A binding site that sets oily side chains beside charged ones poses a chemical problem: a partner has to bury the first kind without stranding the second away from water. The target here, an SRPBCC domain-containing protein from Bacteroidota, offered such a surface to a 64-residue minibinder with two helices. Every structure was computed, and every verdict on binding is a prediction drawn from a modeled interface, with nothing measured.

Target sequence: MNTTHNITADSSKNVAFELFTSITINASAESVWKVLTDFEQYPEWNPFIKEIRGISFEPGGQIFAHIDNMKFKPIVQIYKENHIFEWLGKLFIKGLFDGRHRFELVENADGSTTLHHSEKFSGILVGLMKKKLDTEIRDSFEAMNVALKRRVEGQESRV

Starting binder: DIDEKILKEILRKILQAVVEVLEKILKKLKEAEKKGSNEKITEKIEEIEDQIDNLNNFMDRFLN

Co-folded model of the target and the binder:
Amino acid sequence: MNTTHNITADSSKNVAFELFTSITINASAESVWKVLTDFEQYPEWNPFIKEIRGISFEPGGQIFAHIDNMKFKPIVQIYKENHIFEWLGKLFIKGLFDGRHRFELVENADGSTTLHHSEKFSGILVGLMKKKLDTEIRDSFEAMNVALKRRVEGQESRV
Amino acid sequence: DIDEKILKEILRKILQAVVEVLEKILKKLKEAEKKGSNEKITEKIEEIEDQIDNLNNFMDRFLN
């Protein structure tokens, strides 16, 4: 029995700040996912995440992420093809400044896809940082969303 | 507003002290590496260097 996992999974009461963004992309979830998970191409288009590397993206796997000039080794929480990619990262030690970063794709009836790009921030430092999270970091999320939309739709228009 | 600046300065000093401890550990690991190369020591050195860089970048980005 792994009680530690249950404590981590029920950390919603400890969330100090949530950042939610979304964007509708005129392409299928499969097309969006292909670009989103083509990590080697991130330097070509992604203004926010410079690099993601991993041997395994199964839940529990540790990956490398270079985000906003900081380097993290987050733990994959969810990786479901064409649907959800989520990880849990920490600045230094758990409980100081932690982020649950999530990309969720919802395919709409008209064949377009809505990306929900969000992060749940927790830890004792988050309250001090809320203003920058809600401004500068939100802008970075939205810039990535726009860049992803442009890249996916640019590839679709080449048909 | 002035209370926030004071709180940020206190936190900056605390994190600077953590960095100083990490730097001392790093120095000892680098000395050990010179005595006998070990993949586990080399990997730990890189991990601590990344932690120091992240803490310094965090202080510069969020606590100034």

The binder's first helix lay against target Leu125, Leu128 and Phe92. Its second ran past target Leu91 and Met129 to a polar rim that included Asp68, Lys132 and Glu136. Each mutant was built on the running best, initially this starting design, and compared with it. Substitutions always refer to the binder.

The first mutant combined Lys8His, Leu55Phe and Phe62Lys. Lys8 had rested on target Leu128, Leu55 on Leu91 and Phe92, and Phe62 on Met129 and Lys132. Modeling suggested poorer binding to the target, and the mutant was dropped. It had no reliable placement from which to read contacts. Trading an aromatic ring for a positive charge beside target Lys132 may have hurt, but the three changes could not be separated.

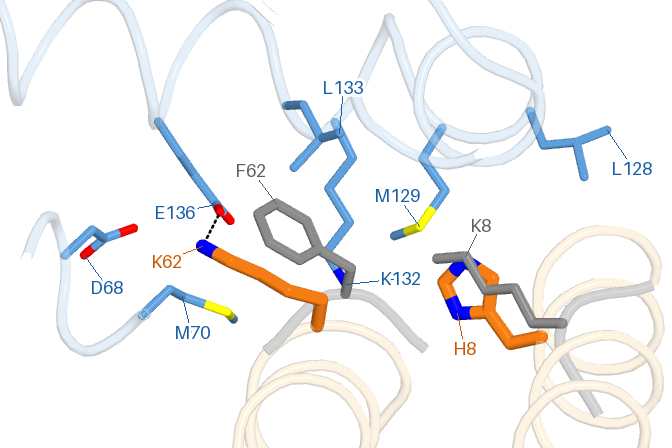
Phe62Lys and Lys8His near target Leu128, Met129 and Lys132, with old side chains in gray, new ones in orange and target residues in blue. Only one of the repeated predictions is pictured each time, with dashes for its possible hydrogen bonds; the text goes by what most predictions agree on, which may be fewer bonds.

Next came Gln51Leu, Asn54Ile and Phe62Gln. Gln51 had touched target Phe92, Asn54 had hydrogen-bonded to the backbone of Lys71, and Phe62 had covered Met129 and Lys132. In the prediction, the trio appeared to compromise binding severely, and it was discarded. Its position on the target was uncertain. Isoleucine cannot make a side-chain hydrogen bond and glutamine offers little nonpolar surface, so either loss could have contributed.

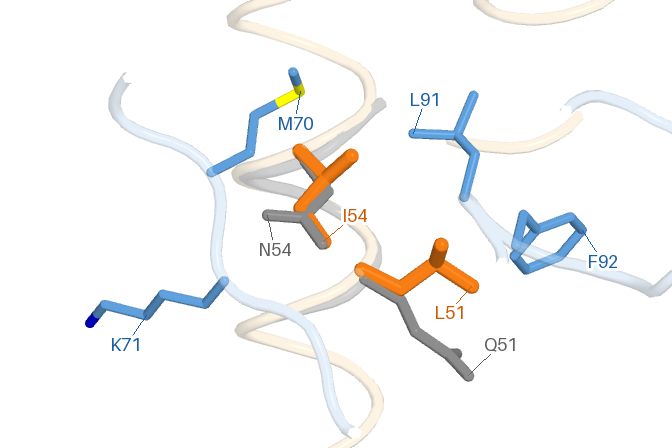
Asn54Ile and Gln51Leu, overlaid on the earlier design's pose, near target Lys71, Leu91 and Phe92.

Phe58Val shrank a second-helix residue that had pressed against target Leu91, Leu125 and Met129. Probably, this left the binder holding the target far more tightly, as modeled, and the mutant became the running best. Val58 touched only Leu91, but binder Glu4 now reached target Leu128 and binder Asn57 met Met70. The ring may have been too bulky to let the helices settle. A residue with many contacts can still be a poor fit.

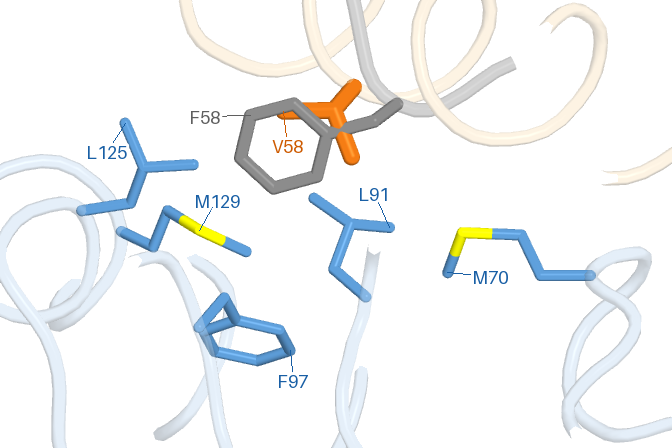
Phe58Val among target Met70, Leu91, Leu125 and Met129.

Asp3Ser, Asn57Ile and Arg61Phe were tried together. Asp3 had no lasting contact, Asn57 lay on target Met70, and Arg61 formed salt bridges with Asp68 and Glu136, plus a backbone hydrogen bond to Lys132. For this mutant, predicted affinity stayed about level, so the running best stood. Ser3 remained free, Ile57 lay against Asn69 and Met70, and Phe61 kept the backbone bond while leaning on Lys132 and Glu136. New packing may have offset the lost charge pairs.

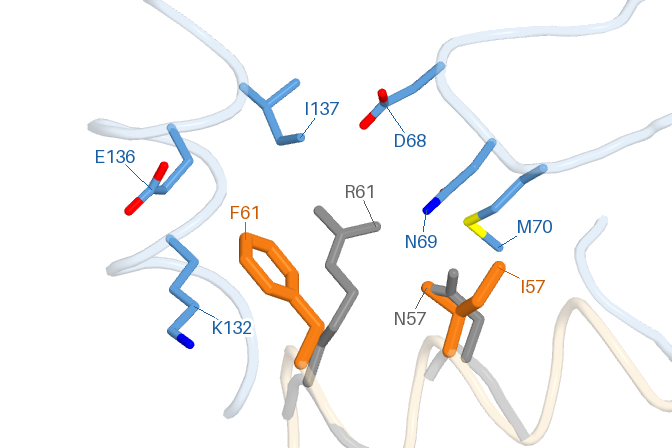
Arg61Phe and Asn57Ile beside target Asn69, Met70, Lys132 and Glu136.

Arg61Lys kept the positive charge on the residue that bridged target Asp68 and Glu136. What happened to computed binding was that it went down, and arginine stayed. Lys61 preserved only the backbone bond to Lys132. Charge alone was evidently insufficient, perhaps because arginine's broad guanidinium group can span two carboxylates more readily than lysine's single amine.

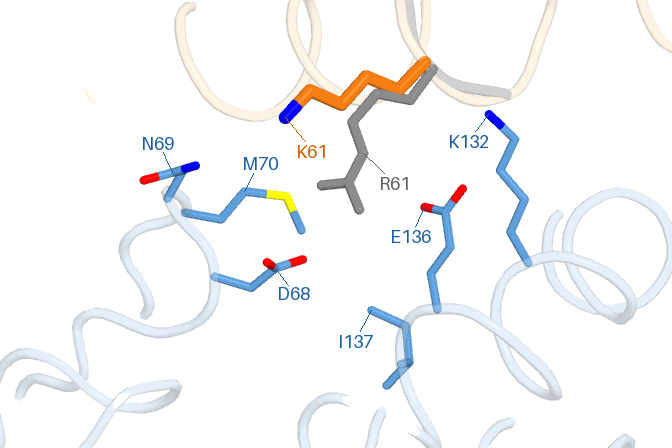
Arg61Lys near target Asp68, Lys132 and Glu136.

Arg61Phe was then tested alone, replacing the same partner of target Asp68 and Glu136. The affinity forecast pointed down, and the substitution was set aside. Phe61 again held the backbone bond and lay on Lys132 and Glu136, while binder Asn57 bonded to the backbone of target Asn69 and binder Val58 touched Met70. These gains apparently did not repay the salt bridges, implying that Asn57Ile or Asp3Ser had compensated earlier.

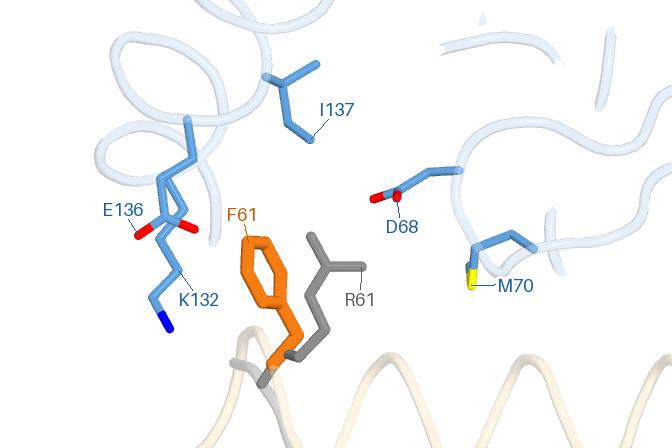
Arg61Phe near target Asp68, Lys132 and Glu136.

Another mutant carried Lys8His, Glu43Tyr and Arg61Ala. Lys8 had touched target Leu128, Glu43 had no regular partner, and Arg61 held its salt bridges. The calculation suggested weaker binding, and none of the three was kept. His8 stayed on Leu128, Tyr43 reached Lys73 and binder Asn57 bonded to the Asn69 backbone, but binder Glu4 left Leu128. Ala61 retained just its backbone bond, making the missing bridges a plausible, though unisolated, cause.

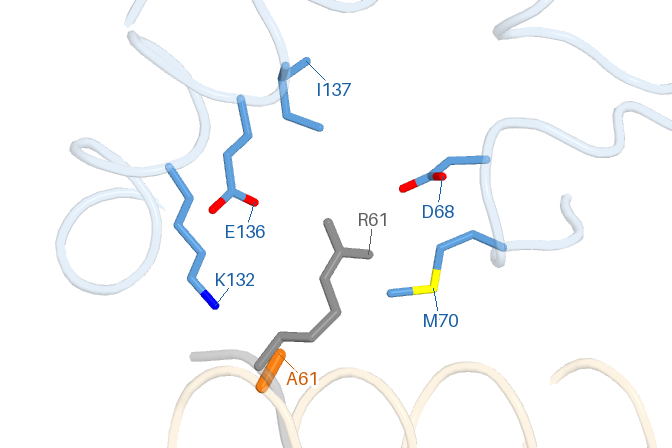
Arg61Ala facing target Asp68, Lys132 and Glu136.

Glu4Leu, Leu11Met and Leu63Thr all altered residues around target Leu128. Glu4 had rested on it, Leu63 had grazed it, and Leu11 had lightly brushed it along with Ile124 and Leu125. According to the model, the set appeared to impair binding, so it was dropped. Leu4 kept its contact, Met11 pressed on Leu125 and Leu128, Thr63 lost touch, and binder Arg61 added a bond to the Asp68 backbone. The contacts offered no clear explanation.

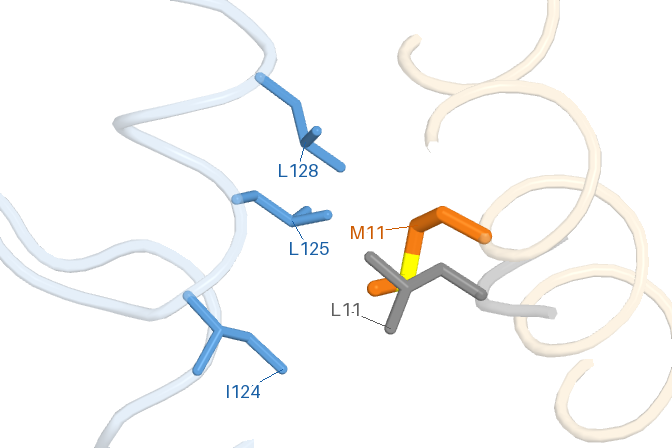
Leu11Met against target Ile124, Leu125 and Leu128.

Lys8Arg, Glu43Asp and Asp50Glu each conserved charge. Lys8 had lain on target Leu128 and Asp50 on Lys71, while Glu43 made no steady contact. This probably left the binder gripping less tightly, by the computed estimate, and the running best remained. Arg8 and Glu50 kept the same partners and Asp43 found none, so the contacts did not account for the decline.

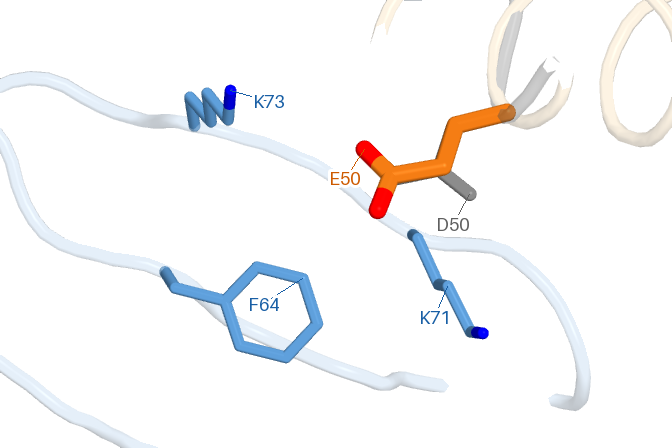
Asp50Glu near target Phe64, Lys71 and Lys73.

Leu7Gln put a polar group on a first-helix residue that had touched target Leu128. Predicted affinity for this mutant held about level with the running best, which kept its leucine. Gln7 still lay on Leu128, suggesting that its methylene groups sufficed for this contact.

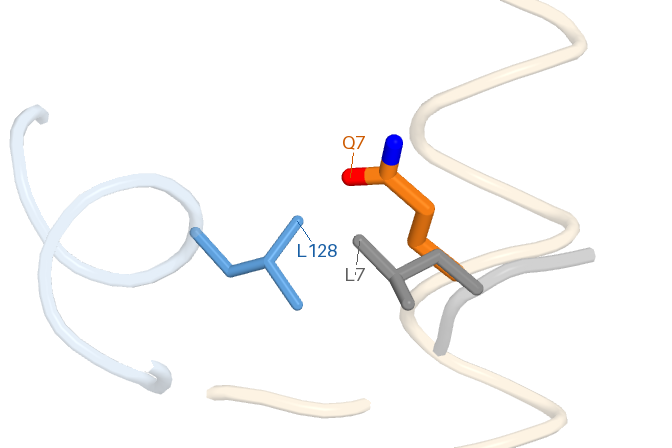
Leu7Gln beside target Leu128.

Glu47Asp was then combined with Asn57Ile and Arg61Phe. Glu47 had lacked a steady partner, Asn57 had touched target Met70, and Arg61 had bridged Asp68 and Glu136. Computed binding went up, and all three substitutions entered the running best. Asp47 formed a salt bridge with target Lys73, Ile57 covered Asn69 and Met70, and Phe61 lay on Lys132 and Glu136 with its backbone bond intact. The same changes at 57 and 61 had been neutral alongside Asp3Ser, so the new salt bridge plausibly tipped the balance, although Glu47Asp was never tested alone.

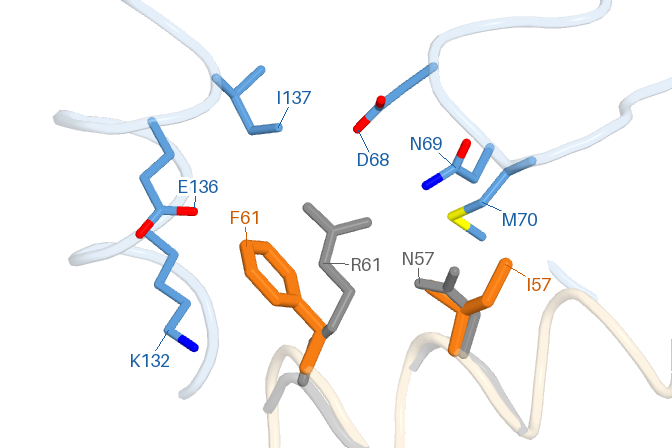
Arg61Phe and Asn57Ile along target Asn69, Met70, Lys132 and Glu136.

Leu11Ala trimmed a side chain that by now sat against target Leu125 and Leu128. The affinity forecast was up, and this mutant took over as the running best. Ala11 only skimmed those leucines, and binder Val58 gained target Met129, while binder Glu4 and Asn54 lost Leu128 and Leu91, respectively. As at position 58, less bulk may have allowed better seating. That reading fits the earlier decline with Leu11Met, though other substitutions accompanied it.

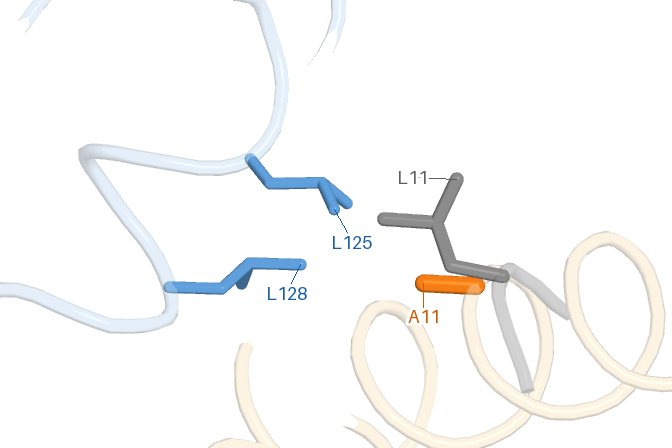
Leu11Ala opposite target Leu125 and Leu128.

Phe62Val shrank a ring that now spread across target Met129, Lys132, Leu133 and Ile137. Modeling suggested poorer binding, so phenylalanine stayed. Val62 made only glancing contact with Leu128 and Met129, and binder Leu7 came off Leu128. This ring seemed to fill space that valine could not, consistent with the poor predictions for the mutants carrying lysine or glutamine here.

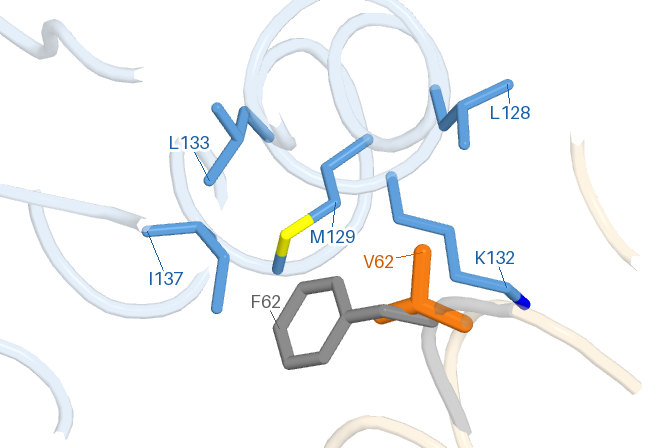
Phe62Val near target Met129, Lys132, Leu133 and Ile137.

Asn54Phe, Ile57Asn and Phe61Tyr followed. Asn54 had touched target Met70 and bonded to the Lys71 backbone, Ile57 had covered Asn69 and Met70, and Phe61 had lain on Lys132 and Glu136. In the model, the combination appeared to damage binding badly, and it was discarded. No dependable arrangement of the complex emerged. Both mutants that replaced Asn54 fared very poorly, which hints that its hydrogen bond mattered, but each carried other changes.

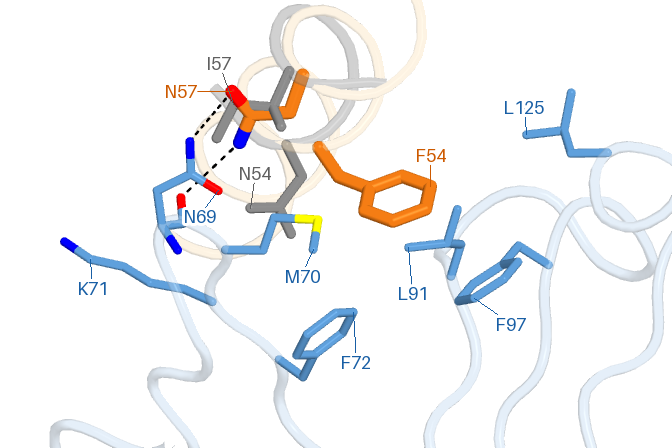
Asn54Phe and Ile57Asn near target Asn69, Met70, Lys71 and Leu91.

Leu7Gln was tried on the updated running best, where Leu7 still met target Leu128. It probably left the binder holding on about as tightly, by prediction, and was not adopted. Gln7 again preserved the contact, so the tolerance at this position had survived the nearby change to Ala11.

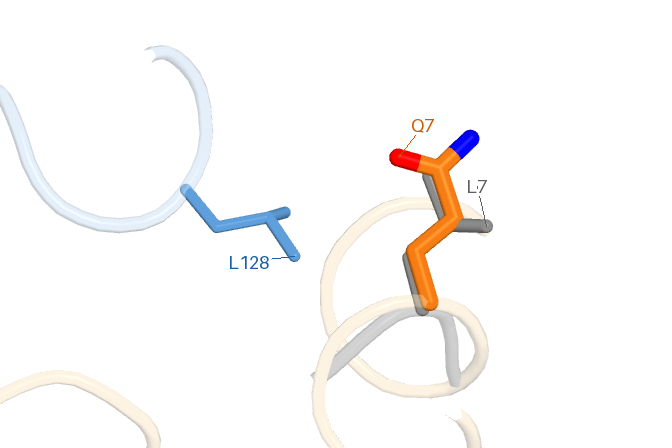
Leu7Gln next to target Leu128.

Leu15Ile, Leu55Phe and Phe61Trp changed residues that had touched, respectively, target Leu96, Leu91, and the pair Lys132 and Glu136. For this mutant, expected affinity fell steeply, and the running best was retained. Ile15 lost its contact, Phe55 shifted to Phe92, and Trp61 lay on Met129 and Lys132 without the backbone bond. Binder Asn54 gained Leu91, but binder Lys8, Val58 and Phe62 lost Leu128, Leu91 and Lys132, respectively. Such scattered losses suggest that the larger rings displaced the helices, though no single substitution could be blamed.

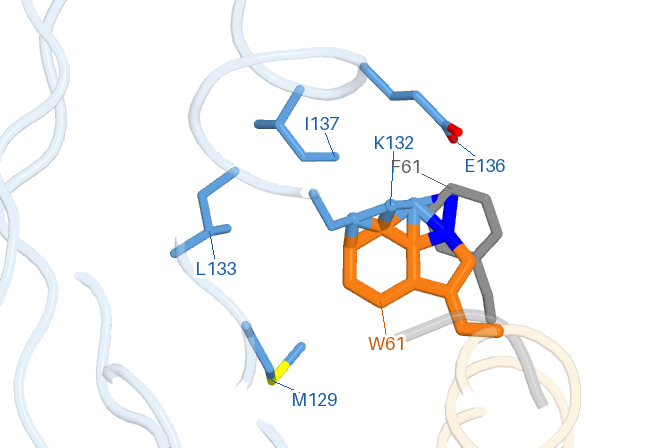
Phe61Trp near target Met129, Lys132 and Glu136.

Leu7Phe placed a ring where leucine had rested on target Leu128. Computed binding stayed roughly put, and leucine remained. Phe7 merely brushed Leu128. With glutamine also tolerated, this contact seemed to be peripheral.

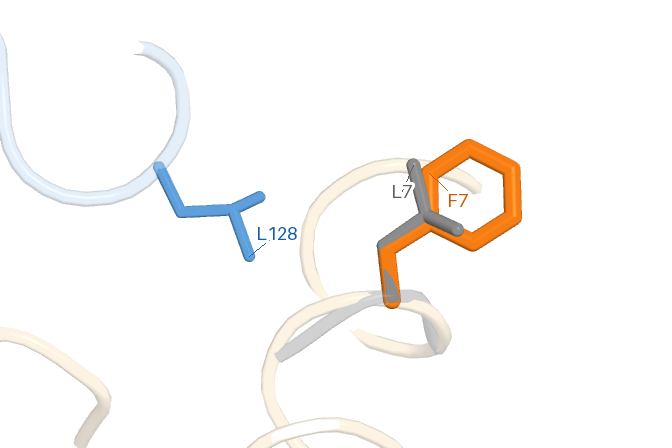
Leu7Phe beside target Leu128.

Asp53Asn removed the charge from a second-helix residue with no steady target contact. The affinity forecast was essentially flat, and the substitution was not carried forward. Asn53 hydrogen-bonded to the backbone of target Asn69, but such a bond may do little more than replace one made with water.

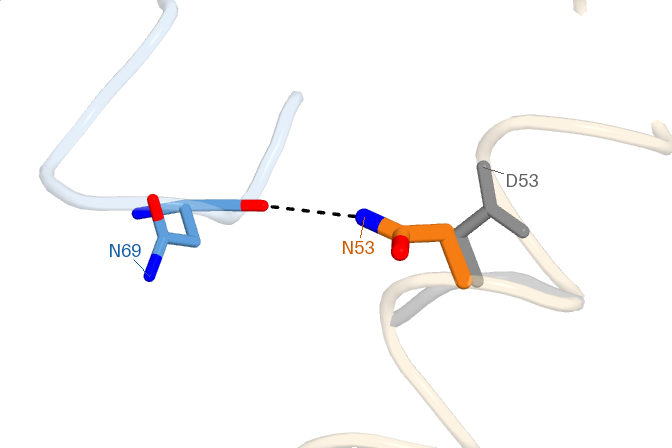
Asp53Asn next to target Asn69.

The best design overall carried Leu11Ala, Glu47Asp, Asn57Ile, Phe58Val and Arg61Phe. It was predicted to bind far better than the starting design, with a confidently modeled interface.

Final binder: DIDEKILKEIARKILQAVVEVLEKILKKLKEAEKKGSNEKITEKIEDIEDQIDNLNIVMDFFLN

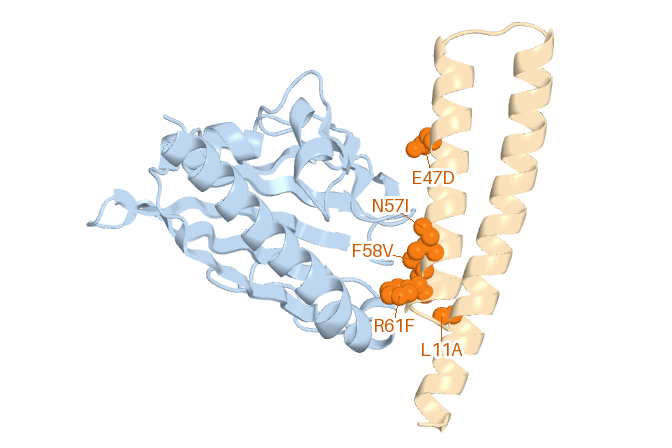
The whole final complex, with the target in pale blue, the binder in pale orange and side chains that differ from the start as orange spheres.

Against this target, the predictions favor nonpolar side chains sized to their places. The binder's second helix carried much of the interface, with a compact valine at 58 against target Leu91 and Met129 and a large phenylalanine at 62 over Met129, Lys132, Leu133 and Ile137. On the first helix, alanine was preferred to leucine at 11, while position 7 accepted varied chemistry. Binder Leu15 on target Leu96, Val18 and Leu22 on Phe92, Leu55 on Leu91, and Lys8 and Leu63 on Leu128 completed the nonpolar contact, although none was tested alone.

At the polar rim, the predictions favor keeping binder Asn54 for the backbone of target Lys71, and combining Asp47, which paired with Lys73, with Ile57 and Phe61. They weigh against bulk at 58 or 11, a small or polar residue at 62, and giving up the salt bridges of Arg61 without compensation elsewhere. More tentatively, they also discourage a hydrophobic residue at 54 and enlarging 55 and 61 together.